# Nanobody substitutions against a phage helix-turn-helix protein

The target is a helix-turn-helix domain containing protein from an uncultured Caudovirales phage.

Target sequence: MGKLLKQIEATPVNGGGLKSTVDLAIQSMQGEDREDLVCALRNPTISASVISQVLKENDCNISRTAILRWRNREGI

Starting nanobody, numbered sequentially along the chain, as is the target: QVQLQESGGGLVQAGGSLRLSCAASGSIAHYSFETWYRQAPGKQREWVATMYTERVIEYASSVEGRFTLSRDNAKNTVYLQMNSLKPEDTAVYYCNLRQGSESYWGQGTQVTVSS

Predicted structure:
Amino acid sequence: MGKLLKQIEATPVNGGGLKSTVDLAIQSMQGEDREDLVCALRNPTISASVISQVLKENDCNISRTAILRWRNREGI
Amino acid sequence: QVQLQESGGGLVQAGGSLRLSCAASGSIAHYSFETWYRQAPGKQREWVATMYTERVIEYASSVEGRFTLSRDNAKNTVYLQMNSLKPEDTAVYYCNLRQGSESYWGQGTQVTVSS
Repeated sequence: MGKLLKQIEATPVNGGGLKSTVDLAIQSMQGEDREDLVCALRNPTISASVISQVLKENDCNISRTAILRWRNREGI
Repeated sequence: QVQLQESGGGLVQAGGSLRLSCAASGSIAHYSFETWYRQAPGKQREWVATMYTERVIEYASSVEGRFTLSRDNAKNTVYLQMNSLKPEDTAVYYCNLRQGSESYWGQGTQVTVSS
């Protein structure tokens, strides 16, 4: 049993489809912080790299690439 | 400038279903998130559900399990599927779209559930 299969089995699944690490971060937040993050993520003029860096400085490790993939899924 | 058009309201018997739509027109924009509210006569407006992302959706406890939000990005439309309707669900339903600091409201659509 390889590392890949273990990662697949460990990947969270939630109602309404698979949640990315970005979705999980949003879900873990509350109130104004959650709304501000969603507003920033959905604003295409705000750099995914900047969002990633700010999240990392706040103990939320989400890559620029994960944000770009999330934006593509959301139609941004 | 964004304009919202709710539709799909009507009269339905208890236990029935309706699907409400919220279509945005005007300048195409990627909205931060969609929220549905409802207001019955003589009552304050009540939060119903919010779609933060296609995968992160929250519902008021009074409607959870009966109402489902979904999005059709190709049509720039959000749907509220309402099943197992009760007379208590009778209200004007409002769609709210938020884009950054701005908030946009539709005119509302009436849902009436008879016993």

All structures and outcomes here were computed, and none was measured in an experiment.

## Round 1: serine 32 to glycine

With serine 32 changed to glycine in CDR1, the nanobody was predicted to bind more tightly. Ser32 had rested against the target's Cys39 and made a backbone hydrogen bond to its Arg42. Glycine kept only the hydrogen bond.

Elsewhere in the binder, Phe33 now touched Cys39, Arg98 formed a salt bridge with the target's Asp36, and Tyr31 lost its backbone bond to Arg42 but met the target's Pro44. Removing the side chain may have let the loop settle closer to the target helix. This variant became the working design.

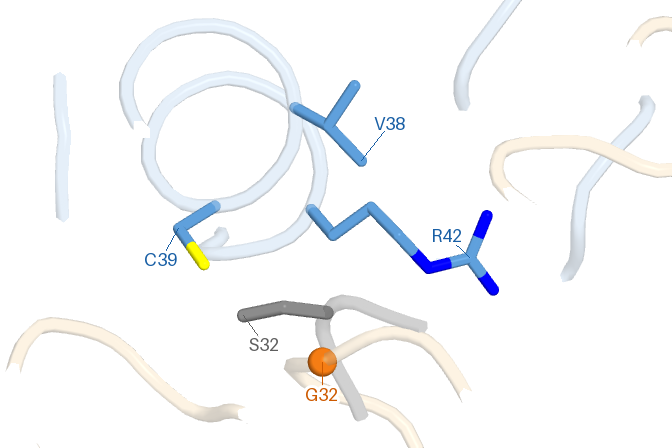
Serine 32 to glycine, with the old side chain in gray, the new residue in orange and the target's Val38, Cys39 and Arg42 in blue. These views use one predicted model apiece and draw its polar contacts as dashes; the discussion ignores those that don't recur across predictions.

## Round 2: threonine 53 to serine

The modelled interface improved when threonine 53, in CDR2, became serine. Both residues hydrogen-bonded to the target's Asp23 and lay against its Trp70, so the contacts do not explain the gain. Serine keeps the hydroxyl while shedding a methyl group, which may suit a tight space. Ser53 joined Gly32 in the working design.

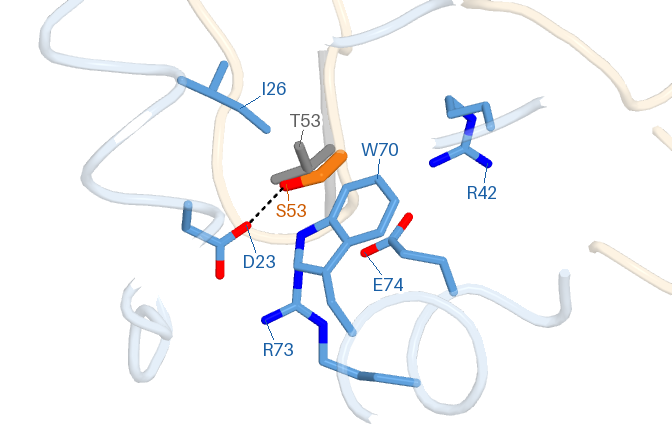
Threonine 53 to serine, with target residues including Asp23 and Trp70.

## Round 3: tyrosine 31 to glutamate

Changing tyrosine 31 to glutamate in CDR1 gave what was expected to be a much weaker binder. The tyrosine had leaned on Asn43 and Pro44 in a target loop. The variant docked differently, with Glu31 against the target's Gln27 and making a backbone hydrogen bond to its Arg34. Because the whole nanobody had moved, the loss could not be traced to one contact. Tyr31 was retained.

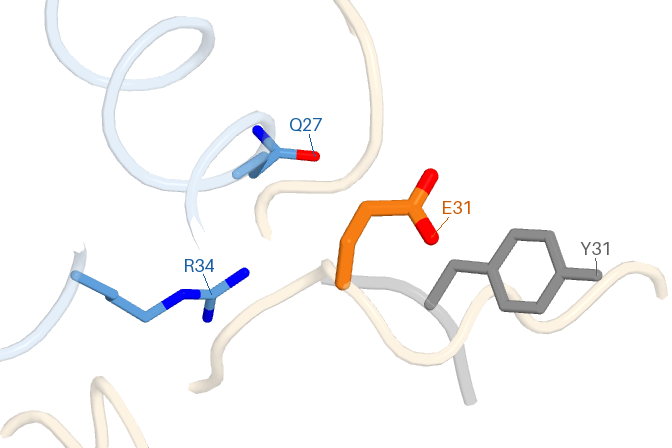
Tyrosine 31 to glutamate near the target's Gln27 and Arg34, with the previous binder superposed on the new pose.

## Round 4: tyrosine 52 to tryptophan

Substituting tyrosine 52 to tryptophan in CDR2 left predicted binding about the same. The tyrosine covered the target's Ile26, Arg34 and Val38, and tryptophan kept these contacts while also reaching its Glu35. Aliphatic side chains and the hydrocarbon stem of an arginine offer a good surface for an aromatic ring, and the smaller ring apparently sufficed. The working design kept Tyr52.

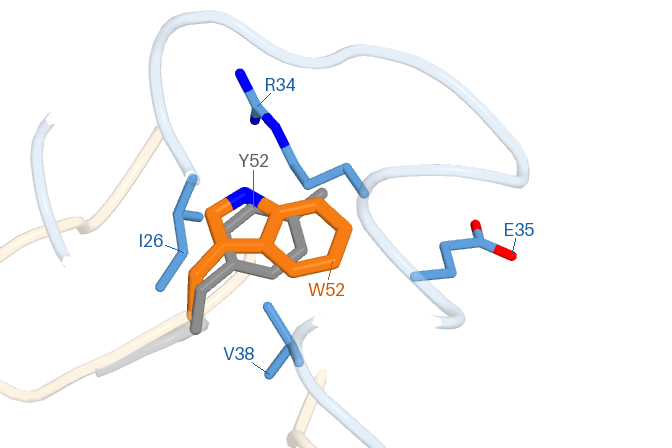
Tyrosine 52 to tryptophan beside the target's Ile26, Arg34, Glu35 and Val38.

## Round 5: glutamate 58 to arginine

The substitution of glutamate 58 to arginine in CDR2 was predicted to destabilize the complex. Glu58 had formed a salt bridge with the target's Arg34, whereas arginine put a second positive charge beside it. The binder's Val56 also gained contact with the target's Ile26, and its Arg55 lost contact with the target's Leu18. Turning attraction into repulsion was the likeliest cause of the decline, and Glu58 stayed.

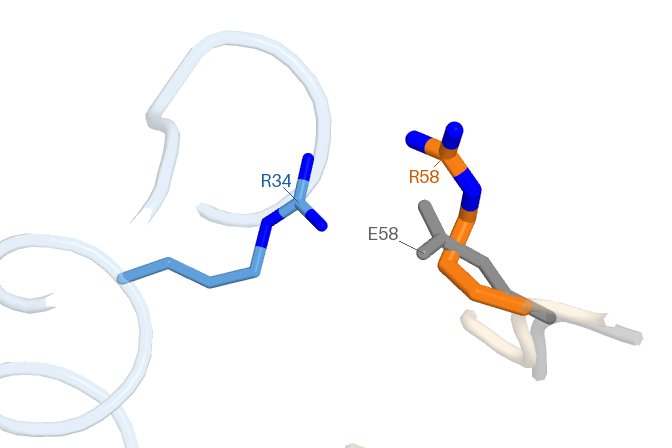
Glutamate 58 to arginine next to the target's Arg34.

## Round 6: tyrosine 31 to valine and tyrosine 52 to phenylalanine

Together, tyrosine 31 to valine and tyrosine 52 to phenylalanine made little difference to the modelled interface. Val31 still touched the target's Asn43 but no longer its Pro44. Phe52 preserved the packing on the target's Ile26, Arg34 and Val38, and the binder's Val56 also reached Ile26. This suggested that the hydroxyl at position 52 was dispensable, although opposing effects could have cancelled. Neither substitution was kept.

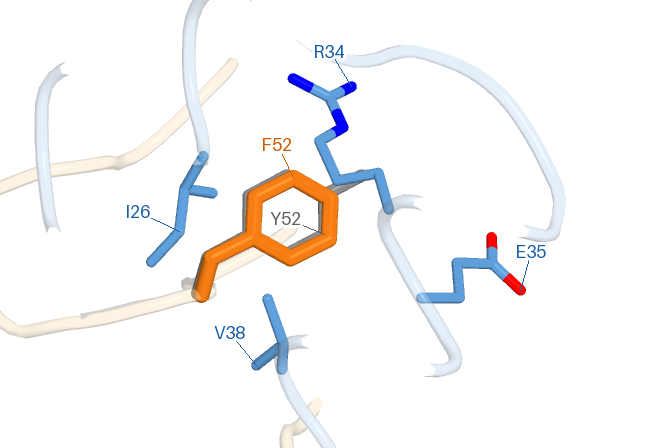
Tyrosine 52 to phenylalanine beside the target's Ile26, Arg34, Glu35 and Val38.

## Round 7: glycine 32 to tryptophan

With glycine 32 changed to tryptophan, the nanobody was predicted to bind far more weakly. The backbone hydrogen bond to the target's Arg42 survived, but the large ring found no new partner, and the binder's Arg98 lost its salt bridge with the target's Asp36. That bridge had appeared along with the glycine, so bulk here probably prevented a close approach. Gly32 remained.

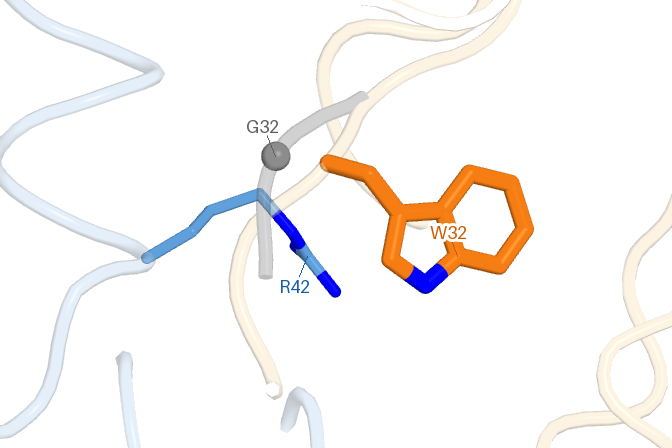
Glycine 32 to tryptophan near the target's Arg42.

## Round 8: isoleucine 57 to valine

Predicted affinity was essentially unchanged by isoleucine 57 to valine in CDR2. Neither residue touched the target consistently, so trimming one carbon presumably had little to disturb, even though the binder's adjacent Val56 and Glu58 belonged to the interface. The working design was left as it was.

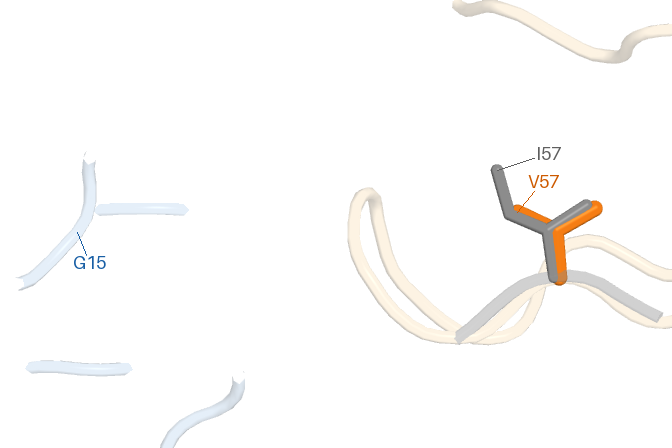
Isoleucine 57 to valine, shown with the target's Gly15.

## Round 9: tyrosine 31 to lysine and tyrosine 52 to tryptophan

Combining tyrosine 31 to lysine with tyrosine 52 to tryptophan produced an expected weaker binder. Lys31 touched the target's Pro44 but lost its Asn43, while Trp52 made the same contacts as in round 4. Since tryptophan alone had been neutral, the lysine was the more likely cause, though the contacts did not make clear why. Both substitutions were discarded.

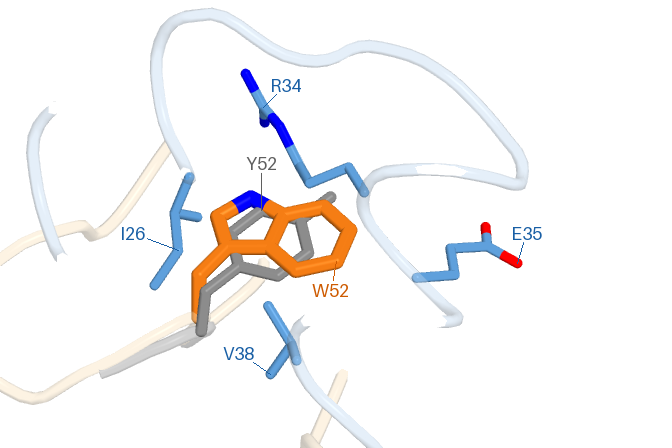
Tyrosine 52 to tryptophan, from the double variant, with the target's Ile26, Arg34, Glu35 and Val38.

## Round 10: serine 53 to threonine and glycine 100 to lysine

The modelled interface deteriorated sharply with serine 53 to threonine and, in CDR3, glycine 100 to lysine. Before the change, Ser53 had engaged the target's Asp23 and Trp70, and Gly100 had only grazed its Cys39. Afterwards the nanobody could not be placed with confidence.

The variant amounted to the round 1 design plus Lys100, and that design had docked with Thr53. The lysine therefore probably accounted for the lost pose, perhaps by crowding the target or restricting the loop. The pair was dropped.

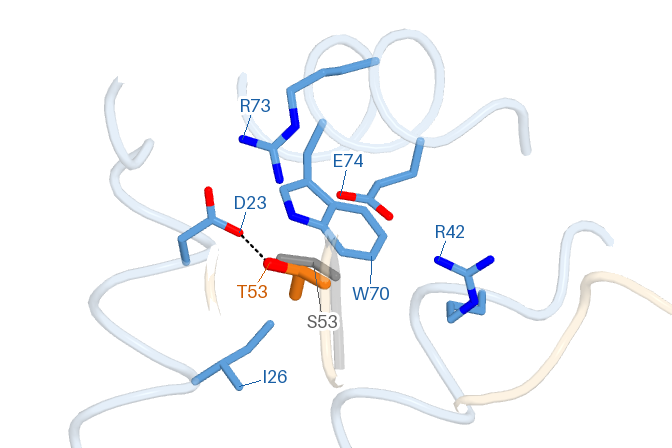
Serine 53 to threonine, with target residues including Asp23 and Trp70.

## Round 11: serine 53 to proline

Serine 53 to proline was predicted to destabilize the complex severely. The nanobody took up another pose, in which Pro53 met the target's Leu68 in place of its Asp23 and Trp70. Proline has no hydroxyl to offer the aspartate and also constrains the backbone, either of which could have undone the original fit. Ser53 was retained.

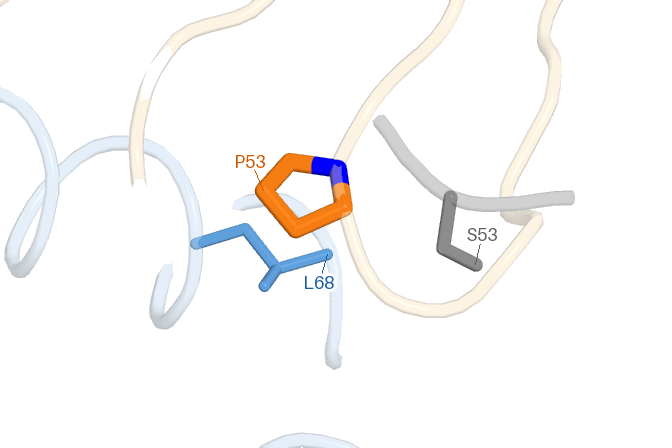
Serine 53 to proline near the target's Leu68, with the previous binder superposed on the new pose.

## Round 12: tyrosine 52 to glutamate

A much weaker binder was expected from tyrosine 52 to glutamate. No reliable pose emerged to replace the one in which the ring covered the target's Ile26, Arg34 and Val38. Although glutamate might in principle pair with Arg34, it brings a charge to a largely nonpolar patch. Set beside the tolerance of tryptophan and phenylalanine, this pointed to a need for a broad hydrophobic face. Tyr52 stayed.

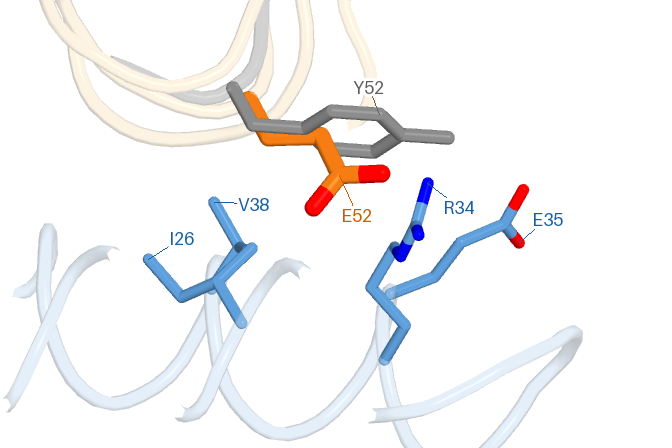
Tyrosine 52 to glutamate, superposed on the earlier pose beside the target's Ile26, Arg34, Glu35 and Val38.

## Round 13: tyrosine 31 to aspartate

After tyrosine 31 became aspartate, the nanobody was predicted to bind much more weakly. Tyrosine had contacted the target's Asn43 and Pro44, but the variant's placement was too uncertain to assign contacts. As in round 3, an acidic residue introduced here on its own unsettled the docking, for reasons that remained unclear. The substitution was not adopted.

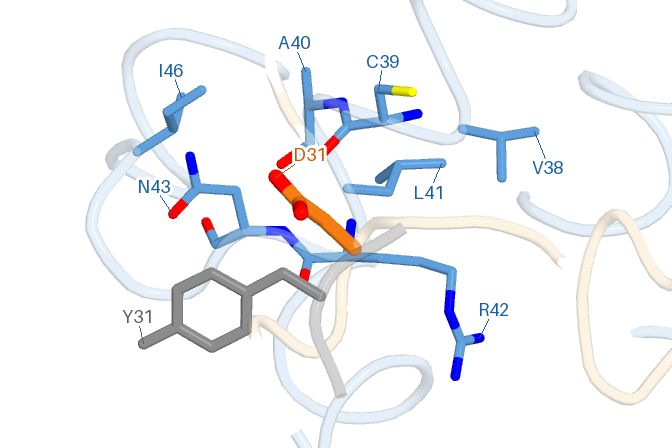
Tyrosine 31 to aspartate, superposed on the earlier pose near target residues including Cys39, Arg42 and Asn43.

## Round 14: glycine 32 to aspartate

Glycine 32 to aspartate caused a large deterioration in the modelled interface. Glycine had made a backbone hydrogen bond to the target's Arg42, whereas the variant had no dependable pose. Aspartate would add bulk and negative charge close to the target's Cys39 and Glu35. Serine, tryptophan and aspartate had all fared worse than glycine, suggesting that there was little room for a side chain. Gly32 was kept.

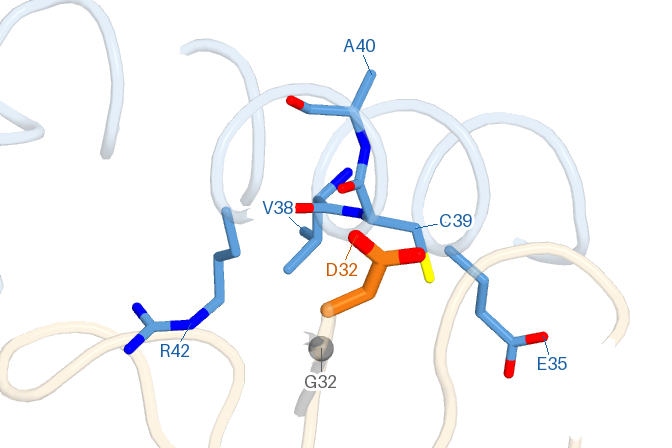
Glycine 32 to aspartate, superposed on the earlier pose near target residues including Glu35, Cys39 and Arg42.

## Round 15: tyrosine 31 to histidine and serine 53 to arginine

Pairing tyrosine 31 to histidine with serine 53 to arginine was predicted to weaken binding greatly. The old residues had engaged the target's Asn43 and Pro44, and its Asp23 and Trp70, respectively, but no convincing complex was obtained with the new ones. Arginine may have been too long for the serine's niche, though its effect could not be separated from the histidine's. Neither went forward.

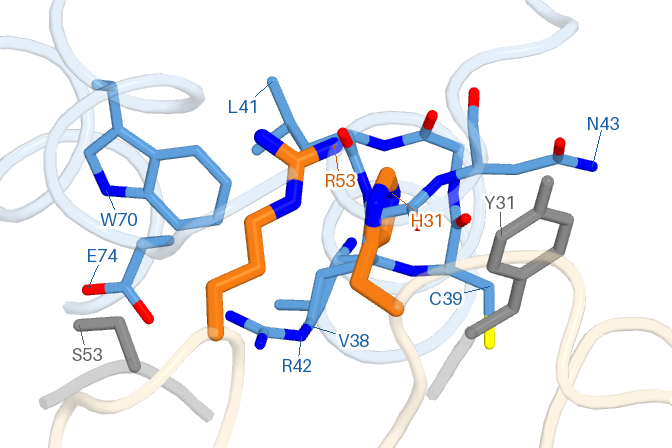
Tyrosine 31 to histidine and serine 53 to arginine, superposed on the earlier pose near target residues including Arg42, Asn43 and Trp70.

## Round 16: tyrosine 31 to glutamate and arginine 55 to alanine

With tyrosine 31 to glutamate and, in CDR2, arginine 55 to alanine, the nanobody was expected to be a stronger binder. Glu31 kept contact with the target's Pro44 but not its Asn43. Arg55 had lain against the target's Gly17, Leu18, Asp23 and Arg73, hydrogen-bonding to the Leu18 backbone but also bringing its charge close to that of Arg73. Ala55 touched only the target's Lys19, and the binder's Tyr52 gained a backbone hydrogen bond to the target's Arg42.

Glu31 alone had done badly in round 3, so Ala55 made the difference between those variants. Relief of repulsion from Arg73 may have outweighed the lost packing. Alanine was not tried alone, leaving open whether Glu31 helped or was merely tolerated. Both entered the working design.

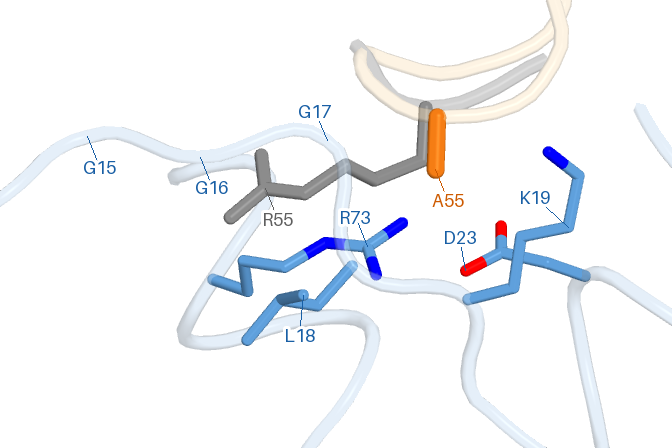
Arginine 55 to alanine, with target residues including Gly17, Leu18, Lys19, Asp23 and Arg73.

## Round 17: serine 53 to tyrosine

Predicted binding fell steeply when serine 53 became tyrosine. Serine had bonded to the target's Asp23 while resting on its Trp70, and with tyrosine no credible docking was found. Tyrosine also has a hydroxyl, but carries it at the far end of a ring that probably could not fit this site. The working design kept Ser53.

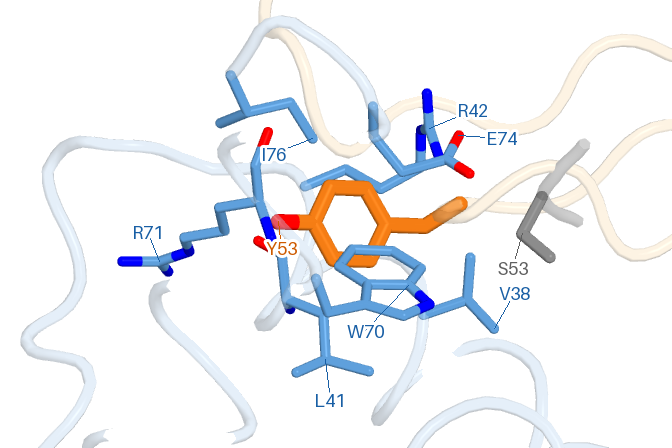
Serine 53 to tyrosine, superposed on the earlier pose near target residues including Arg42, Trp70 and Glu74.

## What the target wants from a binder

The best design came from round 16 and differed from the start by Glu31, Gly32, Ser53 and Ala55. It was predicted to bind far more tightly than the starting nanobody, and its interface was modelled with confidence.

Final sequence: QVQLQESGGGLVQAGGSLRLSCAASGSIAHEGFETWYRQAPGKQREWVATMYSEAVIEYASSVEGRFTLSRDNAKNTVYLQMNSLKPEDTAVYYCNLRQGSESYWGQGTQVTVSS

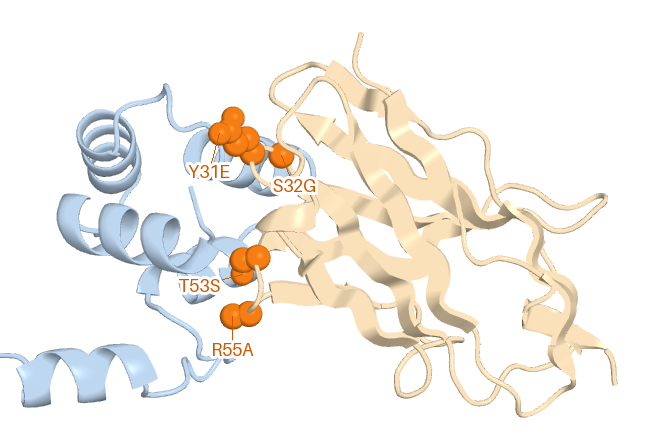
The final complex, with the target in pale blue, the binder in pale orange and the side chains that differ from the start as orange spheres.

The predictions favored a close fit along the target helix bearing Val38, Cys39 and Arg42. The binder's His30, Gly32 and Tyr52 made backbone hydrogen bonds to Arg42, and its Phe33 covered the target's Glu35, Val38 and Cys39. Among the residues tried, glycine did best at binder position 32. Position 52 favored an aromatic ring over the target's Ile26, Arg34 and Val38, and position 53 a small hydroxyl-bearing residue for its Asp23 and Trp70.

Complementary charges surrounded this core. The predictions favored glutamate over arginine at binder position 58, opposite the target's Arg34, and alanine over arginine at 55, at least alongside Glu31. Though never varied, the binder's Arg98 paired with the target's Glu35 and Asp36, its Glu54 with the target's Arg73, and its framework Arg71 with the target's Glu74.

The changes to avoid, by these predictions, were bulk or an acid at binder position 32, glutamate at 52, proline or large residues at 53, positive charge facing the target's arginines, and probably lysine at 100. Position 31 depended on its context and was best judged together with the substitutions accompanying it.